Q: The site on this IraD/Gp25-like domain-containing protein mixes acidic and basic side chains with aromatic rings and a proline. How does a binder cover the greasy parts while accommodating the charges beside them? I have a helical minibinder of 92 residues to start from.

The target sequence: MQISDVQISFDGDSTELEDIARCVRNIILTPAGTCPLYRDFGISYDSVSHPVQVAMNEVALEIMEKIEKYEPRVDSCEVSFEGTDEVAVMNGSLKAKVVCSLA

The starting binder: SLKEYIFDLLQLITIAVVDGSDEETKYYIPVLISLAKKYPDKAIIEYIAIILYAIAKNHPSLKEEVKKILKEGEPYKEFVKKIPRLRNLVYN

Predicted complex (target, then binder):
């Protein structure tokens, strides 16, 4: 299981939506531990050994936590996934849908 | 473009202050102030104000220093008025 694509939308206005989206995408698509100086940056996938629906929920919660931590221009966000068919998830490609609320 | 490079630098500073120690983070405060003076673009200043807020949130020992900068610094006044979490930090 891994996130291979991200659709980001915003609830609110900013002149810098493209940059915020780029930064959020960096958080979601970077596996944690690949940045040697900042090992917590990104998504760890620590829970992927759990049943698939539990693992998906835990990944969604991690995404929300890491966006809150590393992108302070976002006030809150909601995360869901496209392609929730269990076989597709087991074979590894999910698209995350992220709705970011700005302050 | 130069603005894009400044935004990339600001994202790196954000990561550093979120994950950094109080002492490392304190080093970045004058860097952020200097960037706001050198590049007085409103979008850059807005992002810097929000990074200063993130410093106060993640580093309680630096909170009063950050509050003073946001309250007294001319370039930040409009964003403190406009952005509720900045207003709450400065006045509450």
């Amino acid at each position: 299981m891994q996130i291979s694509d991200v659709q980001i939308s915003f609830d609110g206005d900013s002149t810098e939506l493209e940059d915020i989206a780029r930064c959020v995408r960096n958080i979601i698509l970077t596996p944690a531990g690949t940045c040697p100086l900042y090992r917590d940056f990104g998504i760890s996938y620590d829970s992927v050994s759990h049943p698939v629906q539990v693992a998906m929920n835990e990944v969604a919660l991690e995404i929300m936590e890491k966006i809150e931590k590393y992108e302070p221009r976002v006030d809150s966000c909601e995360v869901s996934f496209e392609g929730t068919d269990e076989v597709a998830v087991m074979n590894g490609s999910l698209k995350a849908k992220v709705v970011c609320s700005l302050a | 473009s130069l603005k894009e490079y400044i935004f990339d630098l600001l994202q790196l500073i954000t990561i550093a202050v979120v994950d950094g120690s109080d002492e490392e983070t304190k080093y970045y405060i004058p860097v952020l102030i200097s960037l706001a003076k050198k590049y007085p673009d409103k979008a850059i200043i807005e992002y810097i104000a929000i990074i200063l807020y993130a410093i106060a949130k993640n580093h309680p020992s630096l909170k009063e220093e950050v509050k003073k900068i946001l309250k007294e610094g001319e370039p930040y006044k409009e964003f403190v008025k406009k952005i509720p979490r900045l207003r709450n930090l400065v006045y509450n």

A: It has to match both shape and polarity, since burying a charge without a partner is costly. The structures and binding effects discussed here may be plausible, but all are computed and none is measured. Each variant is compared with the reference, meaning the best design so far.

Q: Is the D8N+Y47R variant predicted to be an improvement or a regression over the starting binder?

A: A regression. In the reference, binder D8 on helix 1 forms a salt bridge with target R22 but lies near the like charge of target D19. Binder Y47 on helix 3 rests against target R73 and hydrogen bonds to it. An arginine there might repel R73, but the variant has no reliable modelled pose, and the two changes cannot be separated.

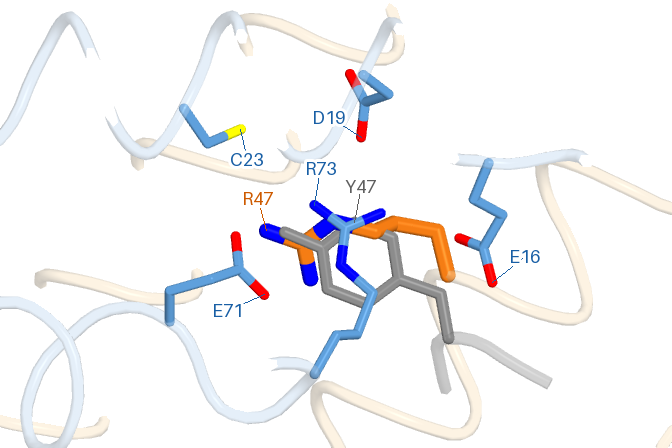
Y47R is shown with target E16, D19, C23, E71 and R73, with the old side chain gray, the new one orange and target residues blue. These views use one predicted model apiece and draw its polar contacts as dashes; the text counts only contacts that most of the models share.

Q: What is the expected effect of Q11L+V18Y on how well the binder recognises the target?

A: Recognition is predicted to suffer greatly. On binder helix 1, Q11 normally touches target C23, while V18 sits against target K69 and Y70. Leucine removes a polar amide and tyrosine adds considerable bulk. Either could spoil the fit, though no dependable complex emerges to show how.

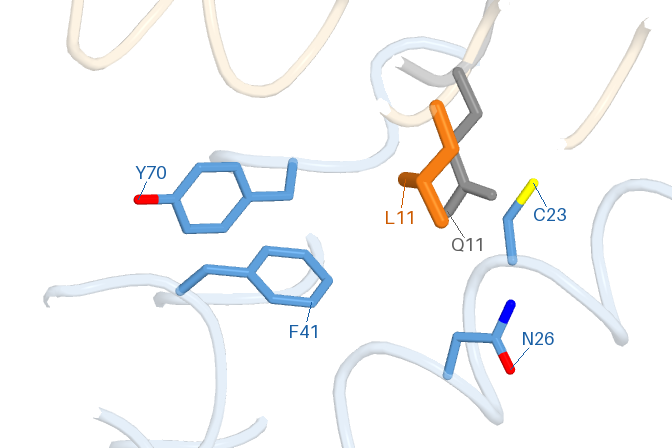
Q11L is shown with target C23, N26, F41 and Y70.

Q: Which better describes Q11L+K57H, a stronger binder than the reference or a weaker one?

A: A weaker one, as modelled. Binder K57 on helix 3 only grazes target E68, and the variant's placement is uncertain. Two losses now share Q11L, which casts suspicion on it without isolating it.

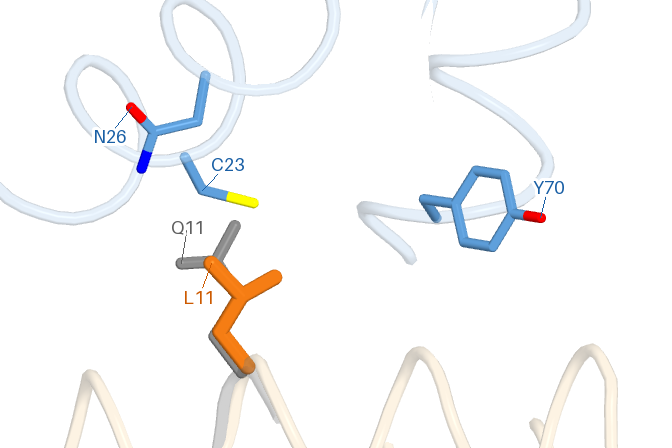
Q11L is shown with target C23, N26 and Y70.

Q: How does D8K+R85V alter the way the binder recognises the target?

A: Predicted recognition worsens. Binder R85 on helix 6 hydrogen bonds to the backbone of target P72 and R73 and touches target A103. A valine side chain cannot make those bonds, and lysine at binder position 8 would face the positive target R22. Both explanations are inferences, since the new pose is unresolved.

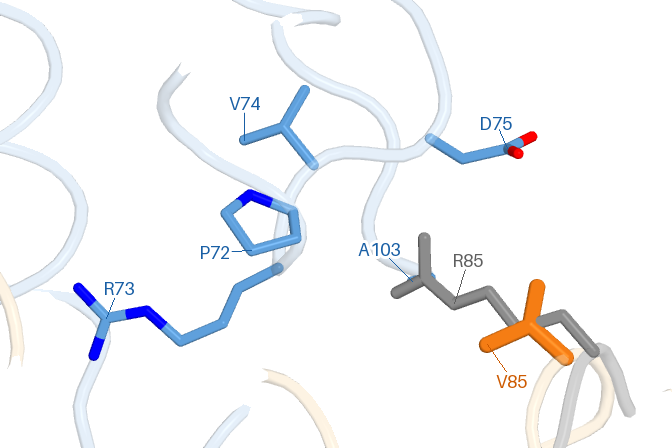
R85V is shown with target P72, R73, V74, D75 and A103.

Q: Is binding gained or reduced with V31I+N88D?

A: Neither; it is predicted to be about the same. Binder positions 31, on helix 2, and 88, on helix 6, make no lasting target contact before or after. The starting design remains the reference.

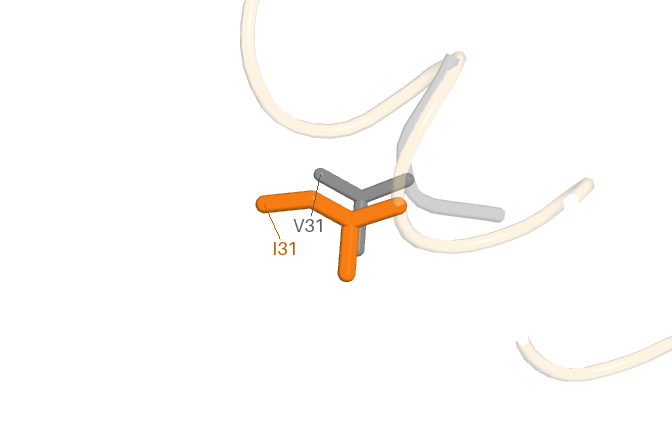
V31I is shown with no target residue close enough to draw.

Q: Will the target be bound less tightly after D8N+I50L?

A: No, much more tightly, according to the prediction. Binder N8 hydrogen bonds to target R22, giving up the salt bridge but also removing the negative charge near target D19. Binder L50 on helix 3 lies against target P72 and R73, as isoleucine does. Relief of repulsion and a better-fitting branched side chain are both plausible, and neither can take sole credit. This variant becomes the reference. Its success also suggests that Y47R is the liability in D8N+Y47R.

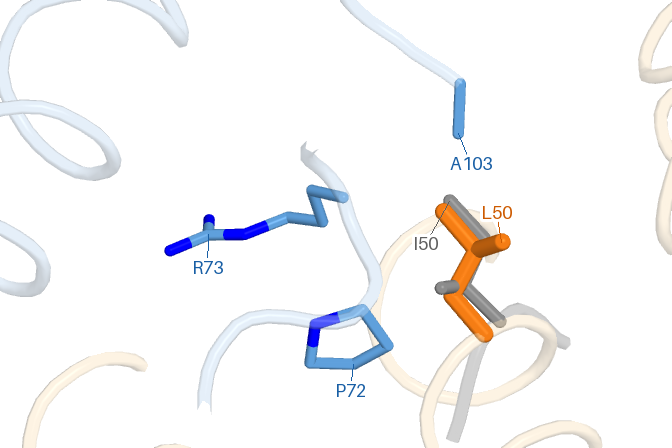
I50L is shown with target P72, R73 and A103.

Q: Against that new reference, is V18D+D19M an improvement or a regression?

A: A large predicted regression, with no trustworthy pose. Binder D19 on helix 1 ordinarily forms a salt bridge with target K69 and a hydrogen bond with target Y70, despite lying near the acidic target D40. Methionine cannot reproduce that pairing. Aspartate at binder position 18 also puts a charge where valine supplies nonpolar contact, so both changes may hurt.

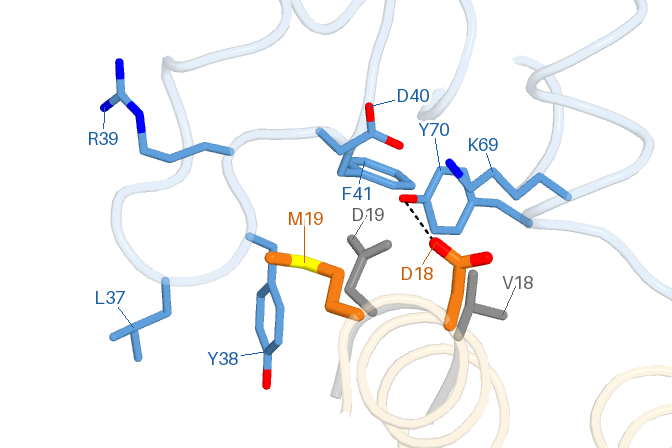
V18D+D19M is shown with target Y38, D40, F41, K69 and Y70 among the surrounding residues.

Q: What effect does T14I+L50Q have on recognition?

A: It suffers badly in the prediction. Binder position 14 on helix 1 still touches target P72, and position 50 still meets target P72 and R73, so the contacts alone do not explain the loss. Possibly glutamine's amide is costly to bury against the proline ring, or isoleucine fits less well than threonine.

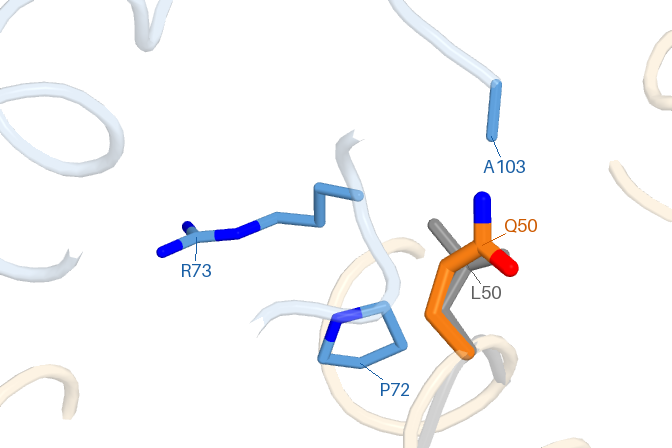
L50Q is shown with target P72, R73 and A103.

Q: Is Q11V+Y47M expected to be a stronger binder or a weaker one?

A: A weaker one is expected. In the current reference, binder Q11 hydrogen bonds to target N26 and the backbone of target C23; valine keeps only the packing against C23. Binder M47 likewise stays against target R73 without tyrosine's hydrogen bond. Elsewhere, binder L50 gains contact with target A103 as binder R85 loses it, and binder D19 loses its salt bridge to target K69. Packing alone seems a poor substitute for these polar bonds.

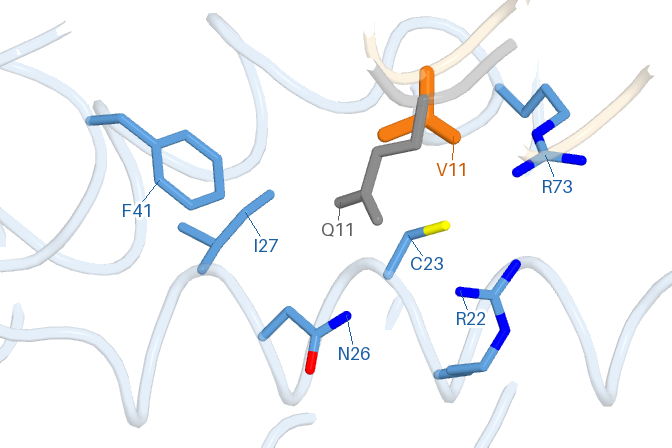
Q11V is shown with target R22, C23, N26, I27, F41 and R73.

Q: How does F7R+A43K alter recognition?

A: Modelled recognition worsens. Binder R7 on helix 1 keeps phenylalanine's contact with target D19 and adds a salt bridge to target E16. Binder K43 on helix 3 touches E16, as alanine does. These contacts leave the loss unexplained, but they show that an extra salt bridge does not guarantee a better design.

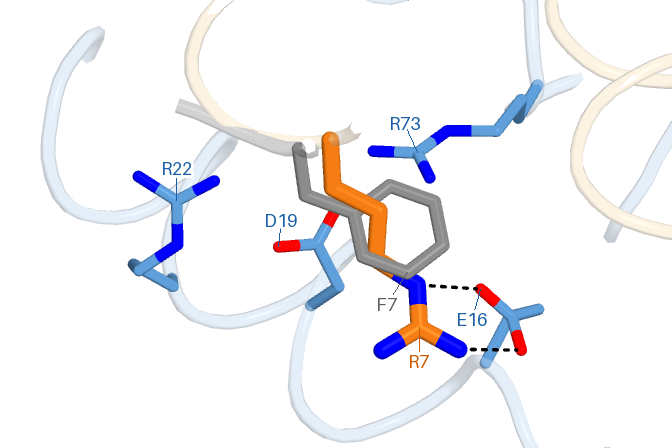
F7R is shown with target E16, D19, R22 and R73.

Q: Does V18Y+Y47Q gain binding or reduce it?

A: It sharply reduces predicted binding, and the binder cannot be placed with confidence. Tyrosine at binder position 18 may crowd target K69 and Y70, while glutamine at 47 removes the ring lying against target R73. Both variants containing V18Y fare very poorly, although each carries another change.

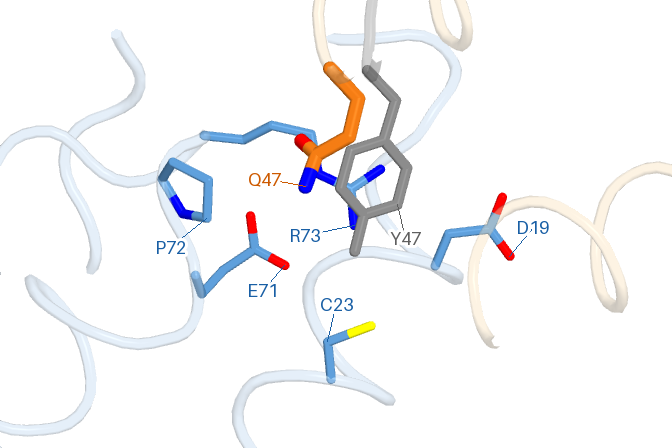
Y47Q is shown with target D19, C23, E71, P72 and R73.

Q: Will the target be held less tightly after V31I+K42E?

A: No, the prediction is for tighter binding, and both changes enter the reference. Neither binder position 31 nor position 42 on helix 3 steadily touches the target before or after, so direct contacts offer no explanation. The neutral result for V31I+N88D hints that K42E matters, perhaps through overall charge or helix stability, but does not establish it.

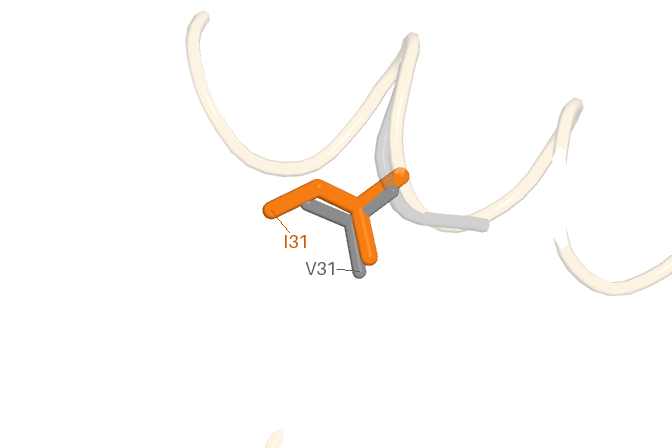
V31I is shown without target residues, as none is near enough.

Q: Is A16D+D19S an improvement on this reference, or a regression?

A: A computed regression. On binder helix 1, D16 retains alanine's contact with target Y38 and adds a hydrogen bond to it. Binder S19 still hydrogen bonds to target Y70, but loses the salt bridge to target K69 and the packing against Y38 and Y70. Binder Q11 gains a hydrogen bond to target R22, and binder R85 a contact with target D75. The losses at position 19, or the cost of burying D16, may outweigh these gains.

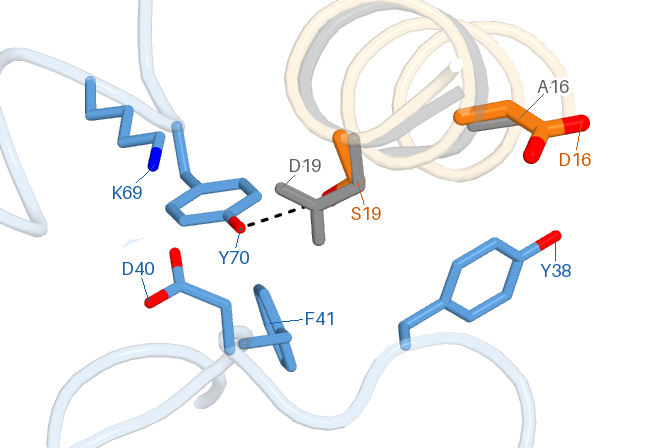
A16D+D19S is shown with target Y38, D40, F41, K69 and Y70.

Q: What does E46K+Y53W do to recognition of the target?

A: Recognition is predicted to improve. Neither original residue, both on binder helix 3, has a persistent target contact. Now K46 forms a salt bridge with target E16, and the larger ring of W53 reaches target P72. The pair appears to extend the interface while preserving its existing contacts, though each one's share is unknown. Both changes are carried forward.

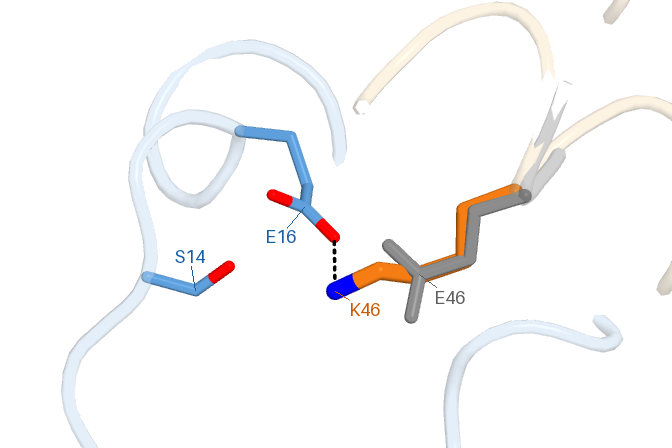
E46K is shown with target S14 and E16.

Q: Does I15L+D19W make a stronger binder or a weaker one?

A: A weaker one, by prediction. Binder L15 on helix 1 keeps isoleucine's contacts with target Y38, F41 and Y70. Binder W19 lies against target Y38 and D40 and hydrogen bonds to the backbone of target L37, but gives up target K69 and Y70. Binder Q11 also loses its bond to the target C23 backbone. The new contacts apparently fail to compensate.

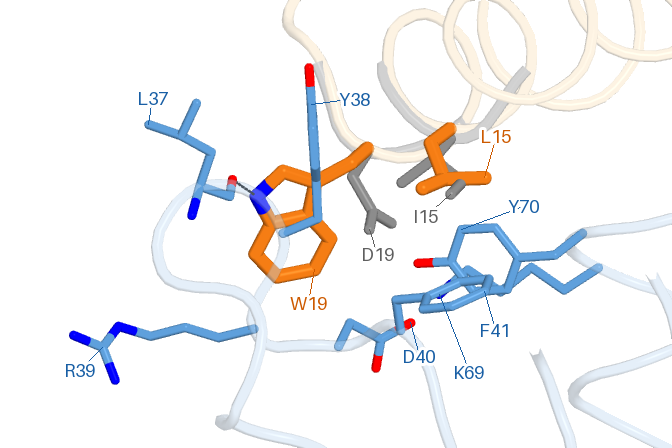
I15L+D19W is shown with target L37, Y38, R39, D40, F41, K69 and Y70.

Q: How is recognition altered by D19K+Y47R?

A: It worsens greatly in the prediction. The changes put positive charges where binder D19 pairs with target K69 and binder Y47 meets target R73. Repulsion at both places is a reasonable inference, but there is no credible pose to confirm it.

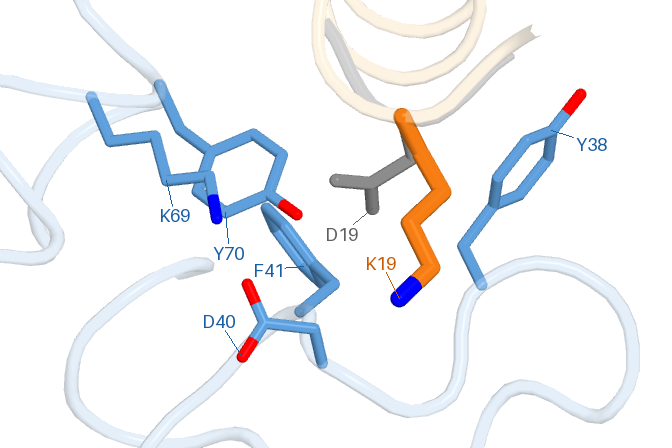
D19K is shown with target Y38, D40, F41, K69 and Y70.

Q: Which design comes out best overall?

A: The one carrying D8N+V31I+K42E+E46K+I50L+Y53W. It is predicted to bind far better than the start, and its interface is modelled with confidence.

Its sequence: SLKEYIFNLLQLITIAVVDGSDEETKYYIPILISLAKKYPDEAIIKYIALILWAIAKNHPSLKEEVKKILKEGEPYKEFVKKIPRLRNLVYN

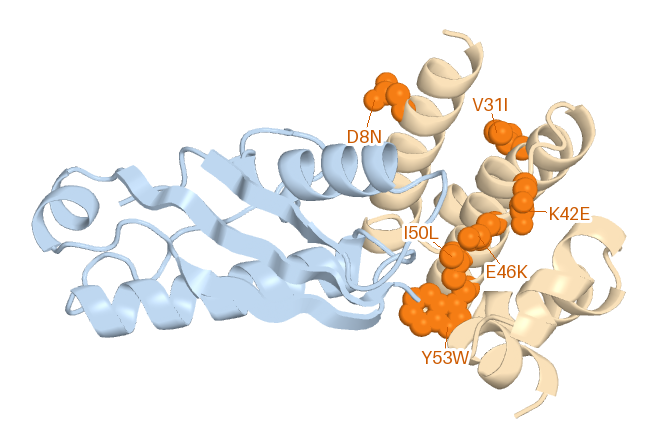
The whole final complex is shown with the target pale blue, the binder pale orange and side chains that differ from the start as orange spheres.

Q: What does this target want from a binder?

A: The predictions favor an interface carried by binder helices 1 and 3. On helix 1, nonpolar I15, A16 and V18 cover the patch formed by target Y38, F41 and Y70. Polar partners flank them: neutral N8 for target R22, the amide of Q11 for target C23 and N26, and acidic D19 for target K69 and Y70.

On helix 3, they favor Y47 as an aromatic, hydrogen-bonding partner for target R73, hydrophobic L50 and W53 around target P72, and positive K46 near target E16. From helix 6, binder R85 bonds to the backbone of target P72 and V74 and pairs with target D75 in the final model.

Because the changes come in pairs, individual preferences remain inferences. Still, the predictions argue against replacing binder Q11, D19 or Y47, putting bulk or charge at position 18, making position 50 polar, or setting positive side chains against target R22, K69 and R73. They favor adding contacts from unused positions while keeping the established hydrogen bonds and packing.